The target was an Asp23/Gls24 family envelope stress response protein from the Terrabacteria group, or possibly one domain of it.

Target sequence: MSLRTSNKYGKISITDDAVAMVCSQVASECYGVVELVSRRLSDNLNRVWGKAQYGKGIKIATVDNLMFIEVFVILKHGVNIEAVKESIKECIIYTAQTFTGMRVKHCNVNVVGIRV

The binder was a nanobody, with this starting sequence: QVQLVESGGGSVQAGGSLRLSCAASGQLSSNPDFGWFRQAPGKEREGVAALSRFFGRAYYADSVKGRFTVSLDNAKNTVYLQMNSLKPEDTALYYCAALQRISPGSLRAEYYDYWGQGTQVTVSA

A model of the two together, with the target as the first chain:
């Protein structure tokens, strides 16, 4: 259950933002990753999403102590894309679970580009 | 930017043990991966062991599982390969390799950016 006191509210909100930031930093250091790309919502959709948690290239939602994570990356040309996606997913799951103590129910790595 | 220097190779009889060392120096990242590879004459280079510093996990080729152990001395930035119950087929030039990126560890040579000069291990029957 999330707590909503000013310190605990800040801690819970900061923890979600902190998870996204830590995951973003880890992903940027993963083999094959050139860049993380923040997914841009159109101005028409920004109000609909409301509570999206954003680190650069990371989207996290938490439901009932389960985390759902989407990762958006540009990969280096020439890598084995499937192997690198699996490696990034493993790194992100490990980081998020270690940092929060919560389980990751879903983690998907979206390759939005390839760069030389 | 990263230099790897292997040592500890030599000749030993079958059933014996050796410990290889790989001293890493230069501009190391916070969480490099390390790998040990070997190449026998006339054969392709093959991965022997890998260590992911970030995850603290080790991986081994099936041919060496249970006989070889990879470890890291963080204070000295030195990677070790303890080789026990050596066999003649373990005879090869052994290389240390490093990846300056986070990964769960890999026995695939193309993952590694930096390589040592190699140290010879010879196991006689």
């Amino acid at each position: 259950m999330s707590l909503r006191t000013s310190n605990k509210y800040g801690k819970i909100s900061i923890t979600d933002d902190a998870v996204a930031m830590v995951c973003s930093q880890v992903a940027s250091e993963c083999y094959g990753v050139v860049e993380l790309v923040s997914r841009r919502l159109s101005d028409n959709l920004n109000r609909v999403w409301g509570k999206a948690q954003y680190g650069k290239g990371i989207k996290i939602a938490t439901v009932d102590n389960l985390m759902f994570i989407e990762v958006f990356v540009i990969l280096k040309h020439g890598v084995n894309i499937e192997a690198v996606k699996e490696s990034i997913k493993e790194c992100i799951i490990y980081t998020a679970q270690t940092f929060t103590g919560m389980r990751v129910k879903h983690c998907n790595v979206n390759v939005v580009g390839i760069r030389v | 930017q990263v230099q790897l220097v292997e040592s500890g190779g030599g000749s030993v009889q079958a059933g014996g043990s050796l410990r290889l060392s790989c001293a890493a120096s230069g501009q190391l990242s916070s969480n490099p991966d390390f790998g040990w590879f070997r190449q026998a004459p006339g054969k392709e280079r093959e991965g022997v062991a890998a260590l992911s510093r970030f995850f603290g996990r080790a991986y081994y080729a099936d041919s060496v599982k249970g006989r070889f152990t990879v470890s890291l001395d963080n204070a000295k930035n030195t990677v070790y390969l303890q080789m026990n119950s050596l066999k003649p087929e373990d005879t090869a030039l052994y290389y240390c390799a490093a990846l300056q990126r986070i990964s769960p560890g890999s026995l695939r040579a193309e993952y590694y950016d930096y390589w040592g000069q190699g140290t010879q291990v010879t196991v006689s029957a």

The site comprised helical target residues, among them V26, S28, E29, A83, S87, E90, C91 and Y94, and loop residues including C30, Y31 and N80. The nanobody met it with CDR2 and CDR3. Numbering runs sequentially along each chain, without an antibody scheme.

All structures and outcomes described here were computed, and remain predictions unverified by experiment. Each candidate was made from the parent sequence, the best design up to that point, and compared with it.

## Candidate 1: R101->Y

In the binder's CDR3, R101 hydrogen-bonded to the backbone of target S28 and lay against C30 and Y31. Seemingly, the R101->Y variant's predicted affinity was lower than the parent's. No reliable pose emerged. Tyrosine probably could not replace a flexible, charged donor suited to backbone carbonyls, and arginine stayed.

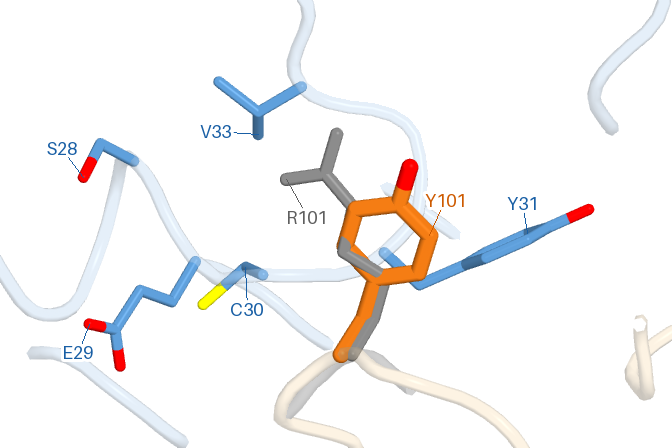
R101->Y near target S28, C30 and Y31, with the old side chain gray, the new one orange and target residues blue. Dashes in these pictures mark polar contacts in a single prediction; the text counts only contacts that most of the models share.

## Candidate 2: F55->G

Binder F55, in CDR2, rested on target E90, C91 and Y94. With F55->G in place, the target was predicted to be engaged less well, and the mutation was dropped. The binding geometry was uncertain, but glycine presumably left the helix surface uncovered and loosened the loop.

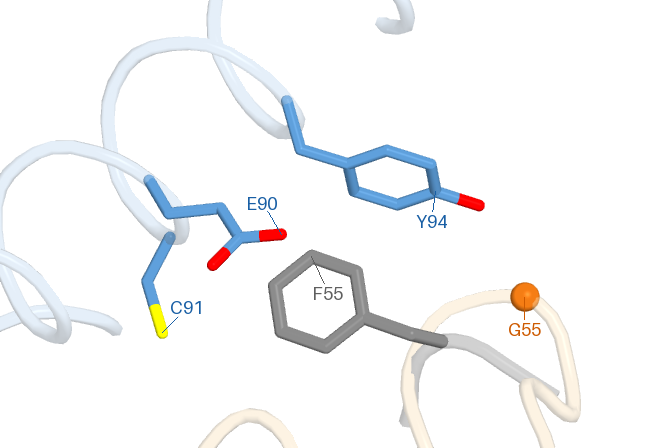
F55->G, overlaid on the parent's pose, with target E90, C91 and Y94.

## Candidate 3: R101->F

This mutation also replaced the binder arginine that reached the target's S28 backbone, C30 and Y31. Modelled with the target, R101->F was seemingly a weaker binder and was set aside. It too lacked a dependable pose. Both aromatic results suggested that packing could not substitute for arginine's hydrogen bonding.

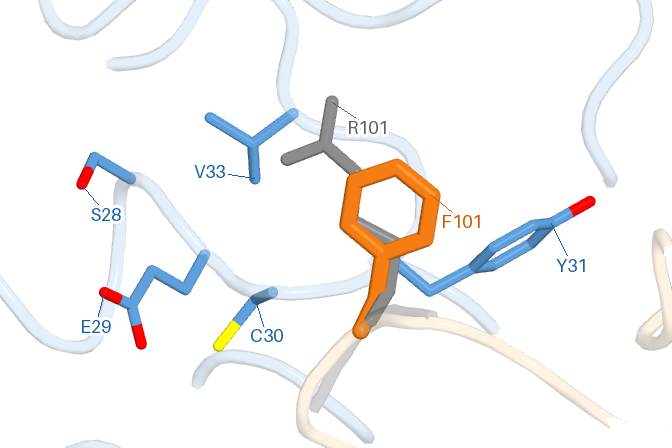
R101->F beside target S28, C30 and Y31.

## Candidate 4: Y111->R

Binder Y111, in CDR3, leaned on target Y31. The predicted effect of Y111->R on binding was negative, so the parent was retained. The variant could not be placed with confidence. A charged side chain may have suited this largely nonpolar patch poorly.

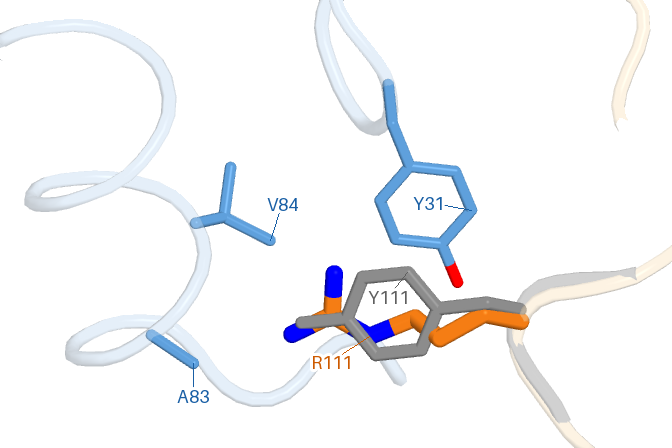
Y111->R, overlaid on the parent's pose, with target Y31, A83 and V84.

## Candidate 5: I102->W

Binder I102, in CDR3, formed backbone-to-backbone hydrogen bonds with target E29 and Y31 while touching E29 and C30. The computed affinity of I102->W was lower, and isoleucine stayed. No trustworthy pose was found. The bulky indole plausibly kept the backbones too far apart to pair.

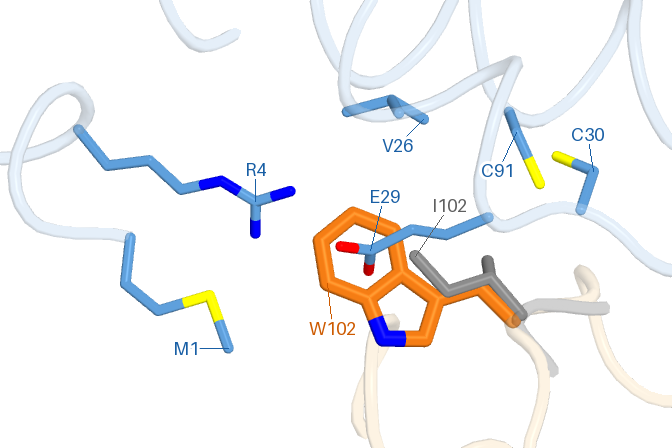
I102->W among target V26, E29, C30 and C91.

## Candidate 6: R57->D

Binder R57, in CDR2, formed a salt bridge with target E90. With R57->D in place, modelled engagement was worse, and the mutation was discarded. The pose was unresolved, but aspartate would remove the bridge and could repel the glutamate.

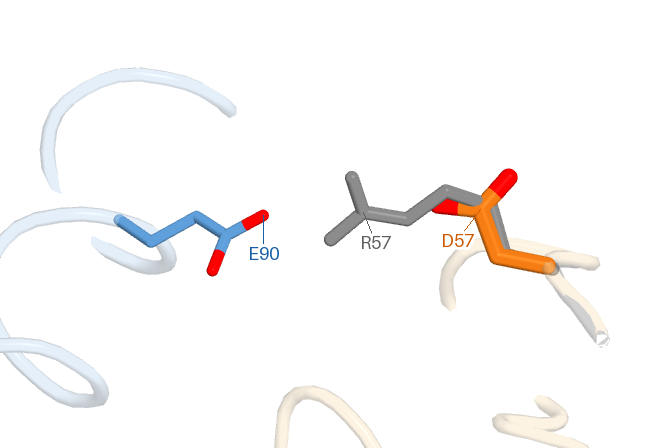
R57->D, overlaid on the parent's pose, with target E90.

## Candidate 7: R57->L

Here the binder's salt-bridge partner for target E90 became uncharged. Modelled in the complex, R57->L was seemingly a weaker binder, leaving the parent unchanged. Its placement was also doubtful. Since leucine brings no charge repulsion, losing the bridge was the likelier cost common to both substitutions.

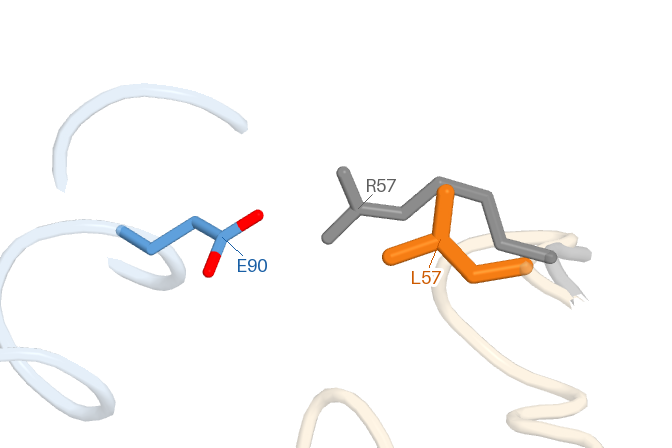
R57->L, overlaid on the parent's pose, with target E90.

## Candidate 8: Y111->F

This mutation removed the hydroxyl from the binder ring that touched target Y31. The predicted effect of Y111->F was positive, and it entered the parent sequence.

F111 kept Y31 and also reached target A83 and S87. Binder I102 gained contact with target V26 and binder R108 with A83, while binder E110 formed a backbone hydrogen bond to Y31. In CDR2, F54 lost target Y94 and F55 lost E90. The less polar ring probably settled more readily between the target's loop and helix, shifting the whole interface.

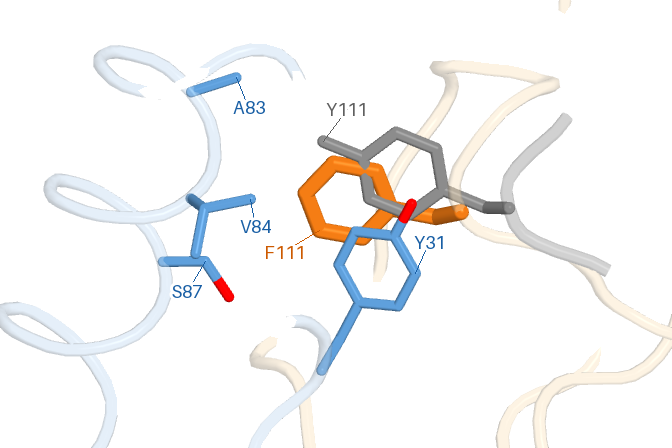
Y111->F with target Y31, A83, V84 and S87.

## Candidate 9: R108->H

Binder R108, in CDR3, now lay against target A83. The predicted affinity of R108->H was far lower, and arginine was kept. No convincing pose remained. Histidine is shorter and mostly neutral, so reach or charge may have mattered, although the A83 contact alone hardly explained so large a loss.

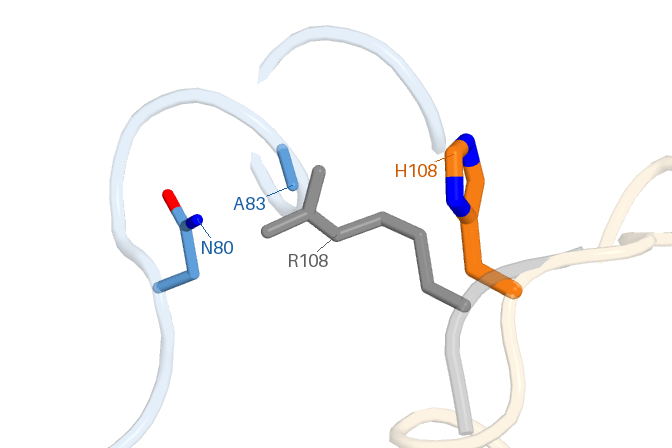
R108->H near target N80 and A83.

## Candidate 10: E110->D

Binder E110, in CDR3, held target Y31 through a backbone hydrogen bond. With E110->D in place, the target was predicted to be engaged better, and the mutation was carried forward. D110 made the same bond, so the contacts did not explain the gain. A shorter acidic side chain may have steadied the loop.

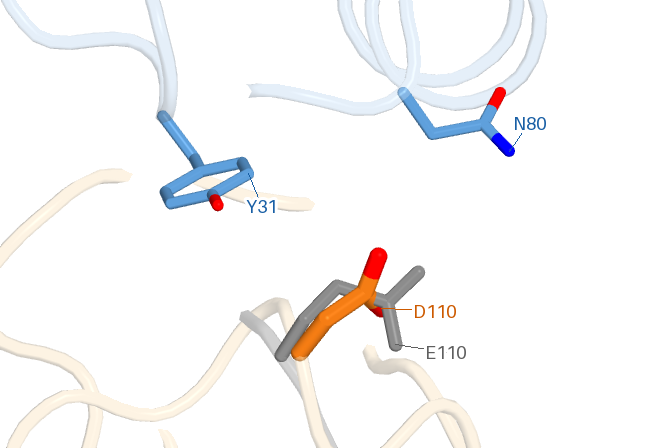
E110->D near target Y31 and N80.

## Candidate 11: F111->V

In the current parent, binder F111 contacted target Y31, A83, V84 and S87. Modelled with the target, F111->V was seemingly a far weaker binder and was not adopted.

Valine touched only Y31. Binder R108 also lost target A83, and binder D110 lost its backbone bond to Y31. In this background, the ring apparently helped hold the neighbouring stretch of CDR3 against the target.

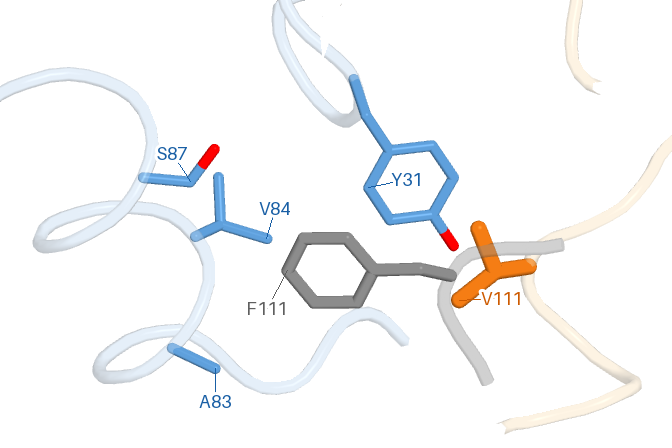
F111->V with target Y31, A83, V84 and S87.

## Candidate 12: D110->T

Binder D110 made the backbone hydrogen bond to target Y31. The computed effect of D110->T on binding was strongly negative, so aspartate stayed. The bond survived with threonine, again leaving the contacts uninformative. Lost negative charge, or branching next to the backbone, may have disfavored the loop's bound shape.

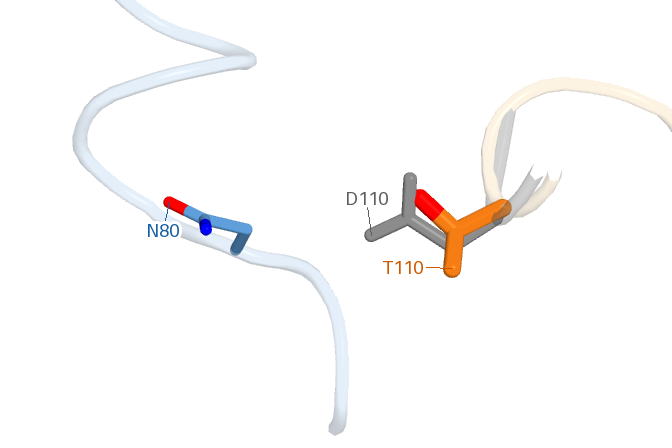
D110->T near target N80.

## Candidate 13: F55->L

Binder F55 by now touched target C91 and Y94. Seemingly, the F55->L variant's predicted affinity was higher, and it became the parent sequence.

L55 retained only Y94, but binder F54 and P104 both gained contact with target C91. Leucine probably made room for them while preserving the hydrophobic cover that glycine had lacked.

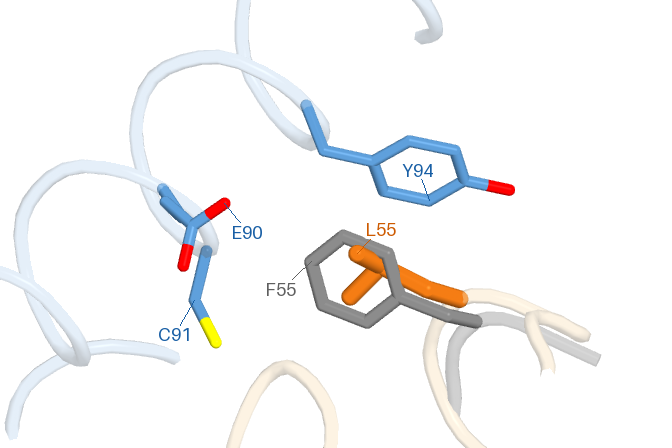
F55->L beside target E90, C91 and Y94.

## Candidate 14: P104->A

Binder P104, in CDR3, sat against target S87, E90 and C91. With P104->A in place, modelled engagement improved, and the mutation was kept.

A104 still touched S87 and E90 and added a backbone hydrogen bond to S87. Binder R101 gained a bond to the target's E29 backbone, while the contacts of position 104 with C91 and binder R108 with A83 disappeared. Proline has no amide hydrogen, so freeing that donor was a likely source of the gain.

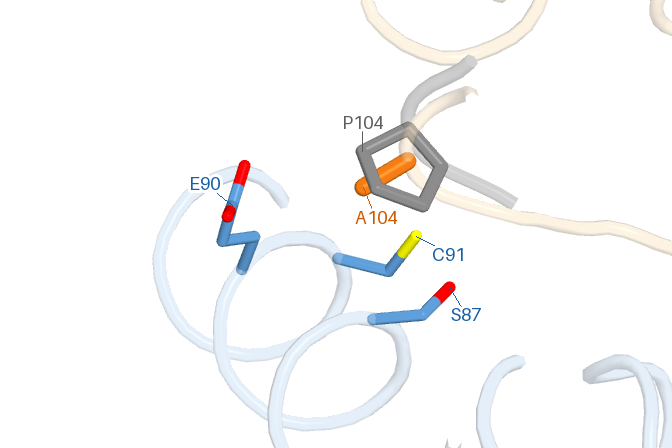
P104->A with target S87, E90 and C91.

## Candidate 15: A104->S

Binder A104 touched target S87 and E90, with its backbone bonded to S87. Modelled in the complex, A104->S was seemingly little different as a binder, and alanine stayed. Serine reproduced those contacts, suggesting that a small residue with a free amide sufficed and the hydroxyl added little.

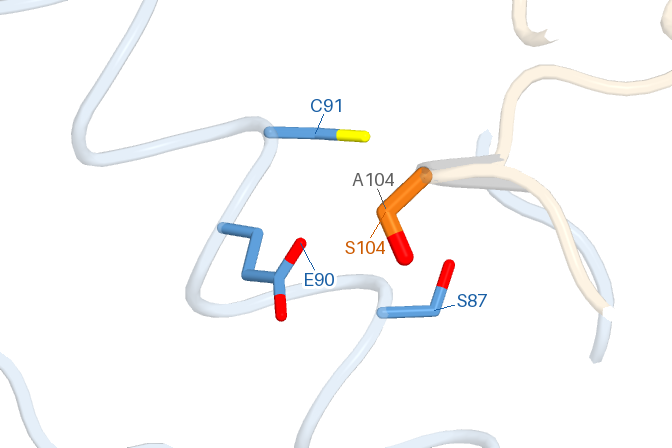
A104->S with target S87, E90 and C91.

## Candidate 16: F111->V

This mutation recurred in a parent now carrying F55->L/P104->A, where binder F111 still contacted target Y31, A83, V84 and S87. The predicted effect of F111->V was about neutral, and phenylalanine was retained.

Valine again touched only Y31, and binder D110 again lost its backbone bond, but binder L55 gained target C91. The intervening mutations may have anchored the nanobody enough to make the ring dispensable, though neither could be credited alone.

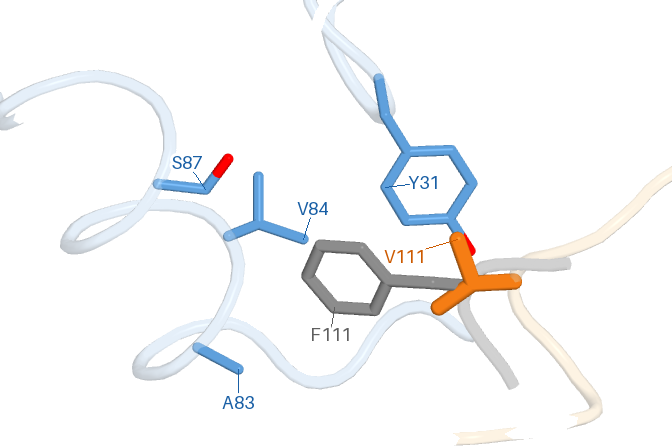
F111->V with target Y31, A83, V84 and S87.

## The resulting design

The best design carried F55->L/P104->A/E110->D/Y111->F. It was predicted to bind far better than the starting nanobody, with a confidently modelled interface.

Final sequence: QVQLVESGGGSVQAGGSLRLSCAASGQLSSNPDFGWFRQAPGKEREGVAALSRFLGRAYYADSVKGRFTVSLDNAKNTVYLQMNSLKPEDTALYYCAALQRISAGSLRADFYDYWGQGTQVTVSA

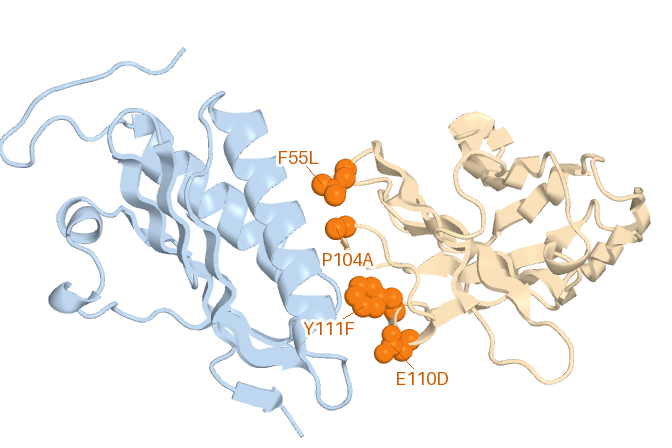
The whole final complex, with the target pale blue, the binder pale orange and side chains differing from the start as orange spheres.

## What the predictions favored

Along the target segment from S28 to V33, the predictions favored backbone recognition. Binder R101 bonded to the main chain of S28, E29, C30 and V33, and I102 paired with E29 and Y31. Aromatic replacements fared poorly at both positions.

Target Y31 drew binder L99 and F111, the latter extending to A83, V84 and S87. Phenylalanine was preferred to tyrosine, arginine was disfavored, and valine was tolerated only in the later background. Nearby, the models preferred aspartate to glutamate or threonine at binder position 110, and arginine to histidine at 108, which ended up against target N80.

The target's helical surface favored hydrophobic cover of moderate size, with binder F54 on V26, C91 and Y94, and leucine, rather than phenylalanine or glycine, at 55. Target E90 favored the positive charge of binder R57 over an acidic or nonpolar residue, and also hydrogen-bonded to binder Y59. Opposite target S87, the predictions favored alanine or serine at binder position 104, avoiding proline so that the backbone could donate a hydrogen bond.